# Editing a nanobody against a GAF domain-containing protein

The target is a GAF domain-containing protein from Salinisphaera orenii.

Target sequence: MDEVLEQLATAVESDDLEALVRPFLSILERVSGLESTYMTRIDTDRGIQDILFARNSGDLTVAEGLTVPWGDTLCKRALEDDVTWATDVPTRWGDSAAAGELGLVTYVNEPVTIGDDRVYGTCAARARRGCRKRPTRAA

Starting nanobody, numbered sequentially: EVQLVESGGGLVQTGGSLRLSCTASGSILSLKDMGWYRQVPGTQYELVAGIKDYFFIKYEDSVKGRFTISRDNAKNTLYLQMNSLKPEDTGMYYCAGRKPGRSELSWGQGTQVTVSS

Structure prediction before any mutation:
């Protein structure tokens, strides 16, 4: 983990960031079993984030290539709460309507600060498999 | 305060396609969570497809691979492309969203989708 983070920090300043990150996201998915792995770039002063790269192997999908607000997001919660590994999302963030509606159970965030003001995060998430409310007792 | 207006519903044969549109009265990125919901007679509203936390996408199991949700920020419009339609897809479809910090959804008026065999 630490050696990959150091490589990411170096690559962020070069043109080969994508070539480093995409294989890493694939490895992270295979090791962790988390169906969505992605990298963001966060500008905390402006309150925005870029979804740079994403790998999706399950039903939960992270949309790549977007610039979106950062406030009131799960990424911001994880960063502010200093949470790197949450396997109890329904309990920990039970007040998040988004997390509940997505069926999230696991959320991972490993932030890296590069230079003075850029925060990068490697994130991974998993939703409950078969996350449809299926009453066994039909109407 | 944001108003959501749906369009694109109609009558279509099994196997057909429709594209629903939902236009927001302001910036669509003012809505952290958005989605398409449908009401089938005798049931509660269910999320058909959503974009949550600005960039997470989730589909209801029965529509995966057939429906595609998308957002055009420049046009302030949320779309639902519905392919390979089935009679069980018949229902009233609503666009709904909420701003950061809110738990309640703001709802559009709905657009009827009817799939005939």
């Amino acid at each position: 983990m630490d050696e990959v983070l150091e490589q990411l920090a170096t690559a962020v300043e070069s043109d080969d960031l994508e070539a480093l990150v995409r294989p890493f996201l694939s490895i992270l998915e295979r090791v962790s079993g988390l169906e969505s792995t992605y990298m963001t770039r966060i500008d905390t002063d402006r309150g925005i984030q870029d979804i740079l790269f994403a790998r999706n192997s399950g039903d939960l999908t992270v949309a790549e290539g977007l610039t979106v607000p950062w406030g009131d997001t799960l990424c911001k919660r994880a960063l502010e709460d200093d949470v790197t590994w949450a396997t109890d999302v329904p309990t920990r963030w039970g007040d998040s309507a988004a997390a509940g509606e997505l069926g999230l159970v696991t959320y991972v965030n490993e932030p890296v600060t590069i230079g003075d003001d850029r925060v990068y995060g490697t994130c991974a998430a998993r939703a409950r498999r078969g996350c449809r409310k299926r009453p066994t007792r039909a109407a | 305060e944001v108003q959501l207006v749906e369009s694109g519903g109609g009558l279509v044969q099994t196997g057909g396609s429709l594209r629903l549109s939902c236009t927001a009265s302001g910036s669509i990125l003012s809505l952290k969570d958005m989605g398409w919901y449908r009401q089938v007679p005798g049931t509660q509203y269910e999320l058909v497809a959503g974009i949550k936390d600005y960039f997470f996408i989730k589909y209801e199991d029965s529509v995966k691979g057939r429906f595609t949700i998308s957002r055009d920020n420049a046009k302030n419009t949320l779309y639902l492309q519905m392919n390979s339609l089935k009679p069980e897809d018949t229902g009233m479809y609503y666009c709904a969203g909420r701003k950061p910090g809110r738990s309640e959804l703001s709802w559009g008026q709905g657009t009827q989708v009817t799939v005939s065999s």

Every structure and outcome here is a model's prediction rather than a laboratory measurement.

## Y54K + I57P + R98Y

In the binder's CDR2, Y54 rests against target V68, P69 and T73, and I57 forms a backbone hydrogen bond with target T61. In CDR3, R98 makes a salt bridge with target E101.

Predicted binding after these edits is much weaker, and the mutant cannot be placed reliably. Proline lacks an amide hydrogen and tyrosine cannot form a salt bridge, but no single edit can be blamed. The starting design remains the parent sequence, the best so far.

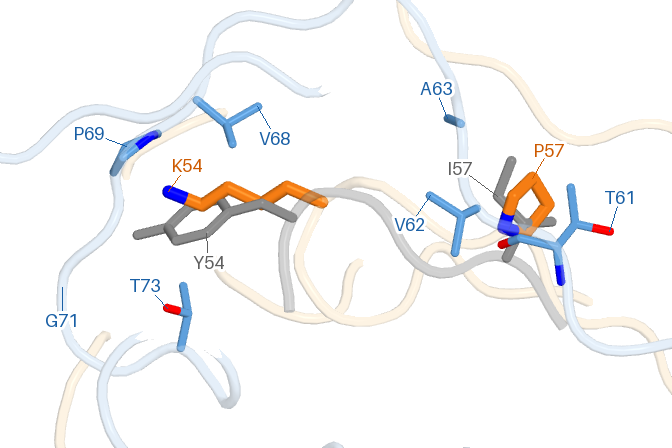
Y54K and I57P laid onto the parent's pose near target T61, V68 and P69, with old side chains gray, new ones orange and target residues blue. Throughout, dashed lines are the polar contacts of just the one model drawn; some don't hold up in repeat predictions, and the text doesn't count them.

## Y54S + I57Y

This mutant shrinks binder Y54, which covers target V68, P69 and T73, and enlarges I57, whose backbone pairs with target T61.

Scored against the target, it shows a large loss in predicted affinity. No dependable pose emerges, so the cause stays open.

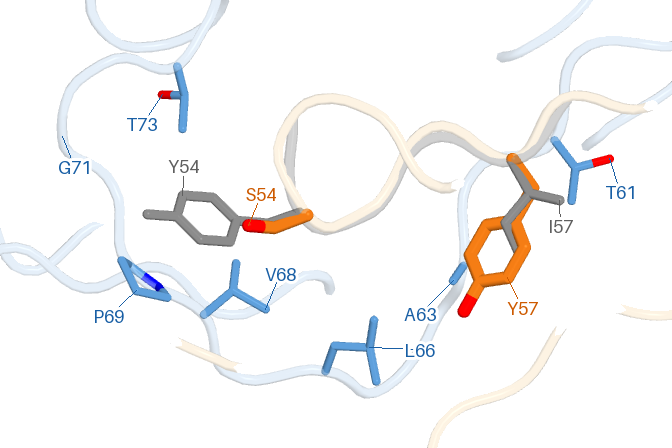
Y54S and I57Y laid onto the parent's pose near target T61, A63, V68 and P69.

## L29F

Binder L29, in CDR1, touches target P69.

Relative to the parent sequence, modelled binding deteriorates sharply. Phenylalanine keeps P69 and adds target V68, while nearby hydrogen bonds shift. These contacts do not explain the loss, but they show that touching more of the target is no guarantee of improvement.

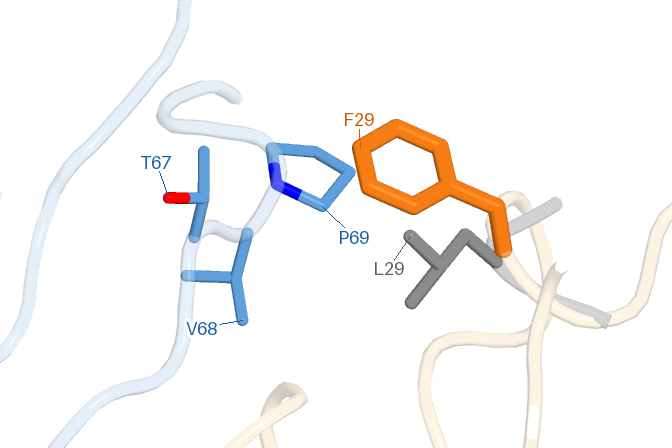
L29F beside target T67, V68 and P69.

## Y54V

Here only binder Y54 changes, trading the ring that lies on target V68, P69 and T73 for a small branched side chain.

Predicted binding strength is far lower than for the parent sequence, and the pose is uncertain. In this background, valine may cover too little of the patch or suit the loop's shape poorly.

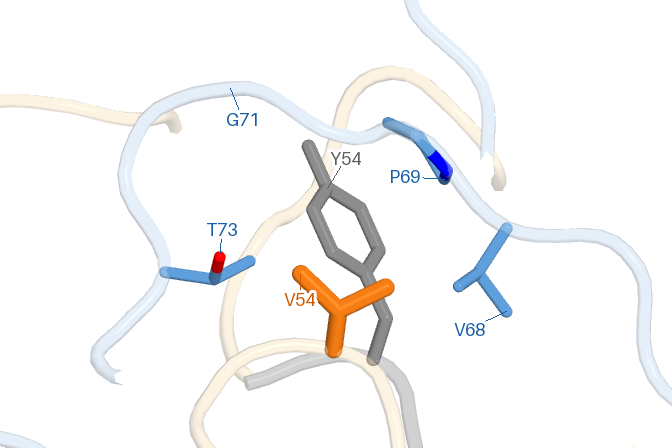
Y54V near target V68, P69 and T73.

## K52L + Y54S + K58R

All three edits lie in CDR2. Binder K52 touches target L102 and forms a salt bridge with E101, both in a helix. Y54 covers target V68, P69 and T73, while K58 touches target L102 and hydrogen-bonds to its backbone.

Placed in the parent sequence, this trio seems favorable to predicted binding and is carried forward. L52 gives up the salt bridge but keeps a hydrophobic contact with L102. S54 touches V68 and hydrogen-bonds to the backbone of P69. R58 bonds to the backbone of E101 and touches L102 and target R132, despite sharing the latter's charge.

No edit can be credited alone. Y54S also appeared in a losing mutant, so its effect may depend on its neighbors.

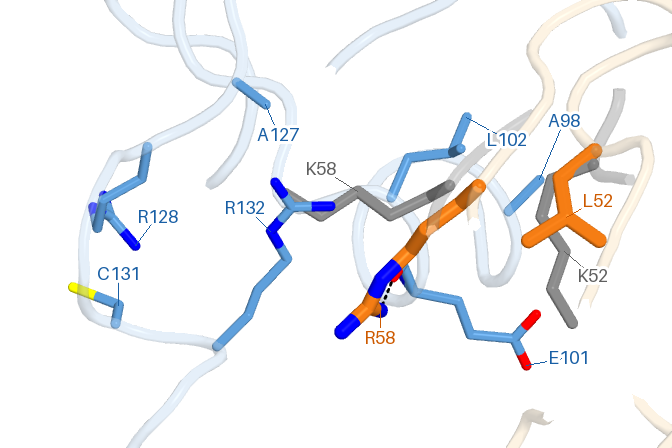
K58R and K52L near target E101, L102 and R132.

## R98T

Binder R98 now touches target A97 as well as pairing with E101.

With threonine here, binding drops, per the model. T98 makes no lasting contact with the target, probably because a short, neutral side chain can neither reach E101 nor complement its charge.

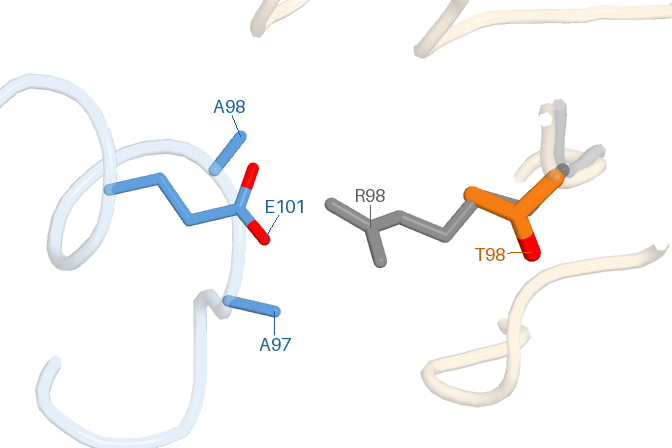
R98T with target A97, A98 and E101.

## K32N + D53Y + F56W

Binder K32, in CDR1, touches target T73 and forms a salt bridge with D72. D53 touches target T73 and L74, bonding to the latter's backbone. F56 sits among target Y38, L60, V62, L102, Y107 and A125.

Predicted binding after these edits is much weaker. N32 exchanges the salt bridge for a bond to the backbone of D72. Y53 spreads to target S96, A98 and A99, and W56 gains target S36 but loses Y107. The two larger rings may crowd the site, although neither is tested alone.

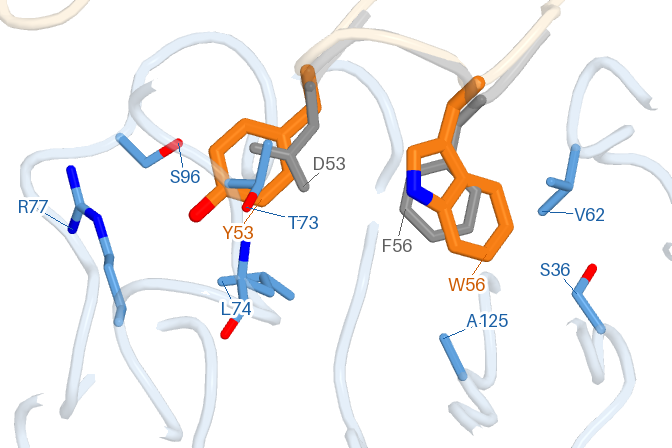
F56W and D53Y near target S36, V62, T73, L74 and S96.

## R98Y

This time tyrosine alone replaces binder R98, the partner of target A97 and E101.

The mutant shows a large loss in computed affinity and has no reliable pose. Tyrosine is longer than threonine but also neutral, so size seems no substitute for the salt bridge.

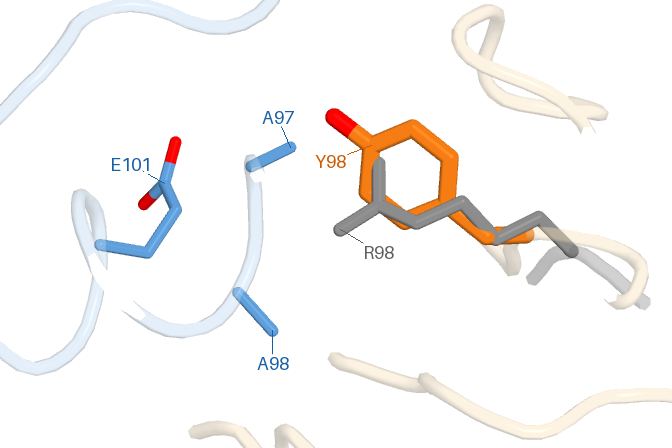
R98Y beside target A97, A98 and E101.

## L52I + F56L + R98N

Binder L52 touches target L102, F56 fills the largely hydrophobic pocket around target Y38 and V62, and R98 pairs with target E101.

Relative to the parent sequence, predicted binding deteriorates greatly, and the model cannot settle on a pose. Losing R98 may be enough to explain this, so we learn little about the other two edits.

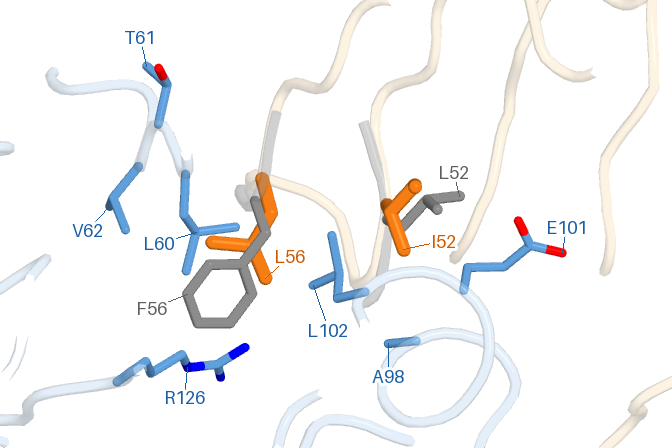
F56L and L52I near target L60, V62, E101 and L102.

## L52R

Binder L52 lies against target L102, next to the acidic E101.

Modelled binding strength is far lower than for the parent sequence, with no trustworthy pose. The starting design accommodated lysine here, so charge alone is an unlikely explanation. Arginine's bulkier tip may not fit.

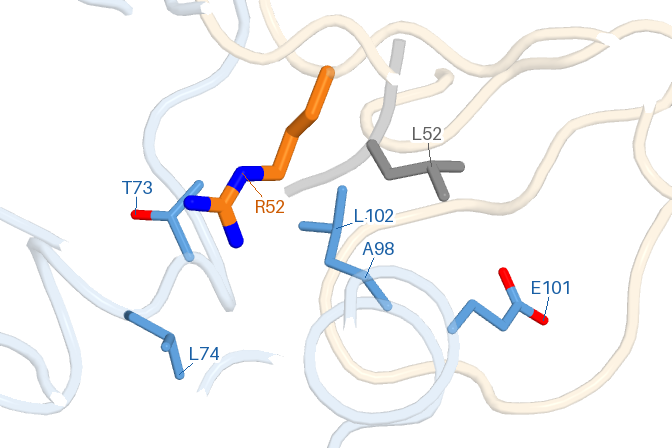
L52R laid onto the parent's pose near target L74, E101 and L102.

## D53Q + P100L

Binder D53 touches target T73 and hydrogen-bonds to the backbone of L74. P100, in CDR3, touches target G71.

Together these edits seem strongly unfavorable to predicted binding. Q53 bonds to target S96 instead of the L74 backbone, and L100 adds a contact with target P69. Losing the backbone bond or proline's rigidity could each contribute.

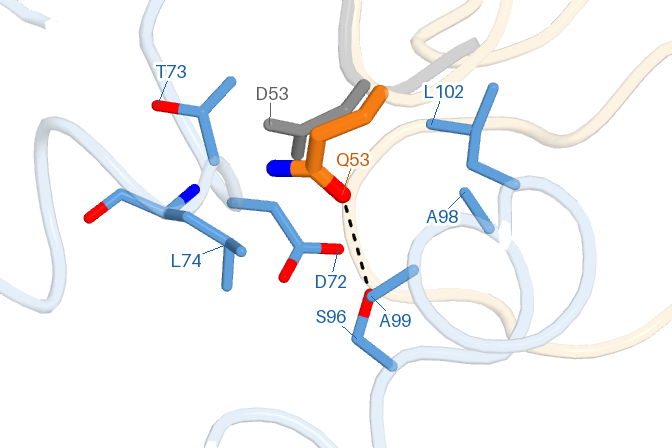
D53Q near target T73, L74 and S96.

## K32Q

Binder K32 lies against target D72 and T73, forming a salt bridge with D72.

With glutamine here, binding rises, per the model, and K32Q joins the parent sequence. Q32 still touches both residues but bonds to the backbone of D72. In the binder's framework, Y37 gains a hydrogen bond to target E101, and D61 a salt bridge with target R129.

A neutral amide may suit this target loop, though the benefit could be indirect. N32 made a similar bond, but its companion edits obscure the comparison.

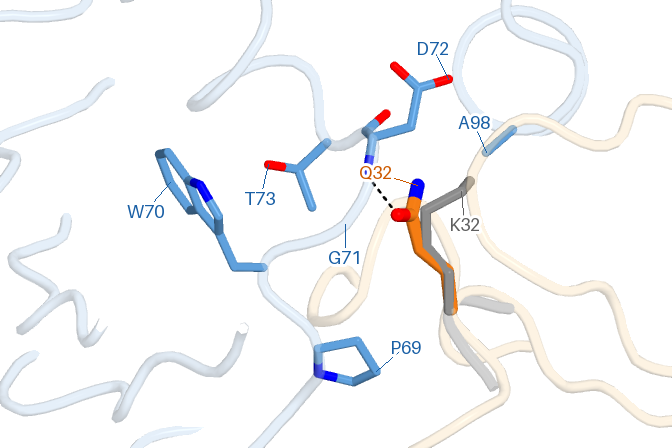
K32Q with target G71, D72 and T73.

## R58K

Binder R58 touches target L102 and the like-charged R132.

Predicted binding after R58K is weaker. Lysine keeps L102 and bonds to the backbone of target E101, but no longer touches R132. It may give up useful contact area while remaining positive in a positive neighborhood.

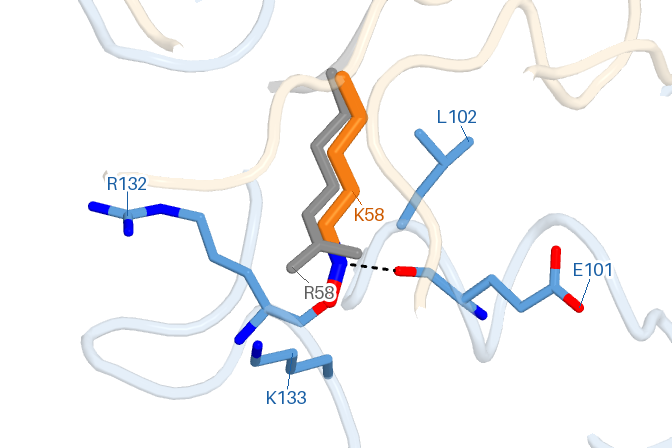
R58K near target E101, L102 and R132.

## I57Y + R58D

Binder I57 pairs with the backbone of target T61 and touches T61 and A63. R58 lies against target L102 and R132.

This mutant shows a gain in predicted affinity and becomes the parent sequence. Y57 keeps the backbone bond and the A63 contact. D58 keeps L102 and forms a salt bridge with R132, while binder F55 regains a backbone bond to A63.

Turning repulsion into attraction is a plausible reason, but the two edits arrive together and their shares are unknown.

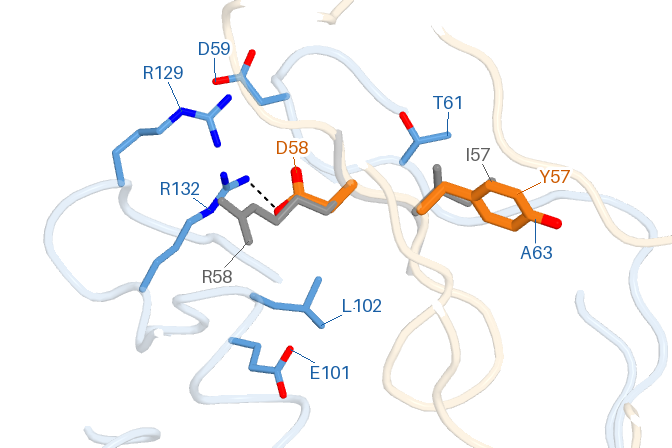
R58D and I57Y near target T61, A63, L102 and R132.

## Y57L

Binder Y57 lies on target A63 and pairs with the backbone of T61.

Relative to the parent sequence, computed binding deteriorates markedly. L57 retains both interactions, but binder Y37 loses target E101 and binder V40 loses target R134. Tyrosine therefore matters in this background, perhaps by helping to set the angle at which the nanobody docks.

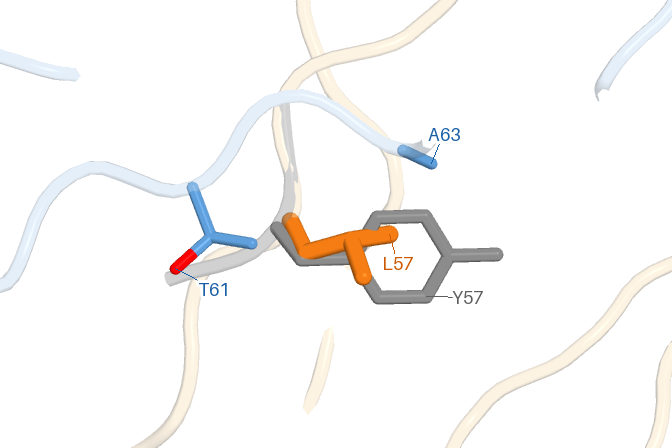
Y57L beside target T61 and A63.

## L52F + Y57I

Binder L52 touches target E101 and L102, and Y57 meets target T61 and A63.

Predicted binding strength is far lower than for the parent sequence. Both new residues keep the old partners, yet the same framework contacts disappear as with Y57L. This points toward the loss of tyrosine, although F52 may contribute.

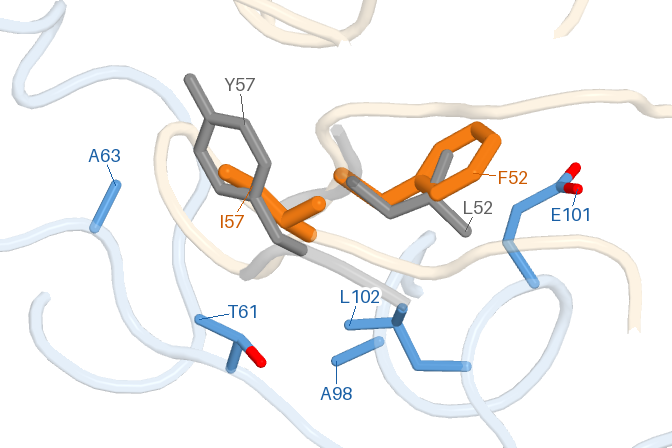
Y57I and L52F near target T61, A63, E101 and L102.

## R98K

Binder R98 touches target A97 and forms a salt bridge with E101, and lysine preserves its charge.

In the parent sequence, R98K seems strongly unfavorable to predicted binding, leaving the pose uncertain. Charge alone appears insufficient. Arginine's longer reach and flat, hydrogen-bonding tip probably matter too.

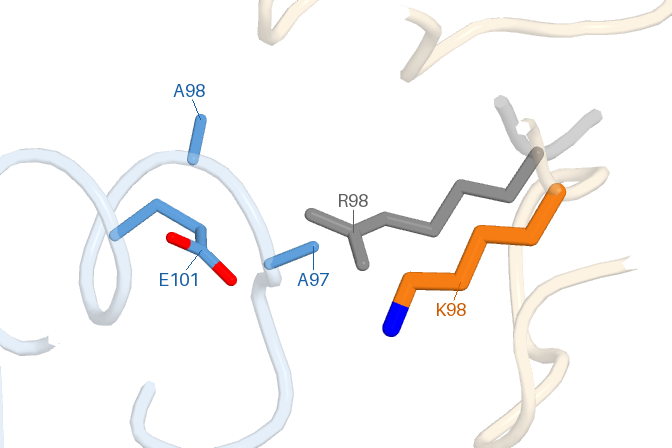
R98K with target A97, A98 and E101.

## What this target wants from a binder

The best design is the I57Y + R58D mutant, which differs from the start by K32Q + K52L + Y54S + I57Y + K58D. It is predicted to bind far better than the start, with a confidently modelled interface.

Final sequence: EVQLVESGGGLVQTGGSLRLSCTASGSILSLQDMGWYRQVPGTQYELVAGILDSFFYDYEDSVKGRFTISRDNAKNTLYLQMNSLKPEDTGMYYCAGRKPGRSELSWGQGTQVTVSS

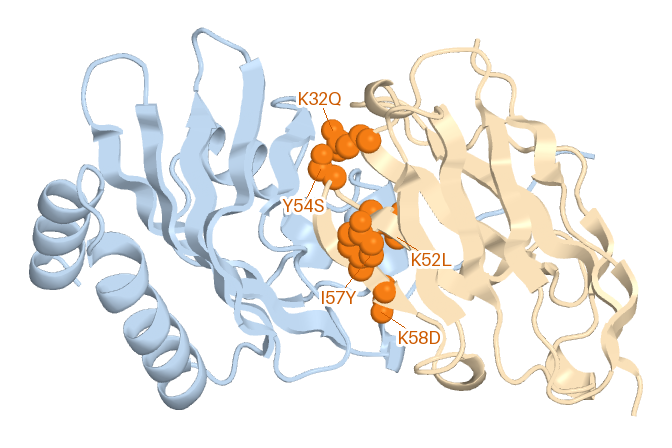
The whole final complex, with the target pale blue, the binder pale orange and side chains that differ from the start as orange spheres.

The predictions favor a hydrophobic CDR2 core. Binder F55 and F56 lie against target Y38, V62 and their neighbors, and binder L52 covers target L102. Backbone bonds from binder F55 and Y57 hold target A63 and T61, with tyrosine preferred to leucine at 57. Binder S54 ends without a steady contact, so its role is unclear.

Around this core, the predictions favor arginine at binder 98 facing target E101, aspartate at 58 facing target R132, and glutamine at 32 bonding to the backbone of target D72. Binder D53 bonds to the backbone of target L74. The framework also contributes: binder Y37 meets target E101, D61 pairs with target R129, and Y45 and W107 lie along target P135 and R137.

The modelled results argue against replacing binder R98, even with lysine, and against arginine at 52 or phenylalanine at 29. Changes at 53, 56 and 100 appear only in losing combinations, so they call for caution without being individually ruled out.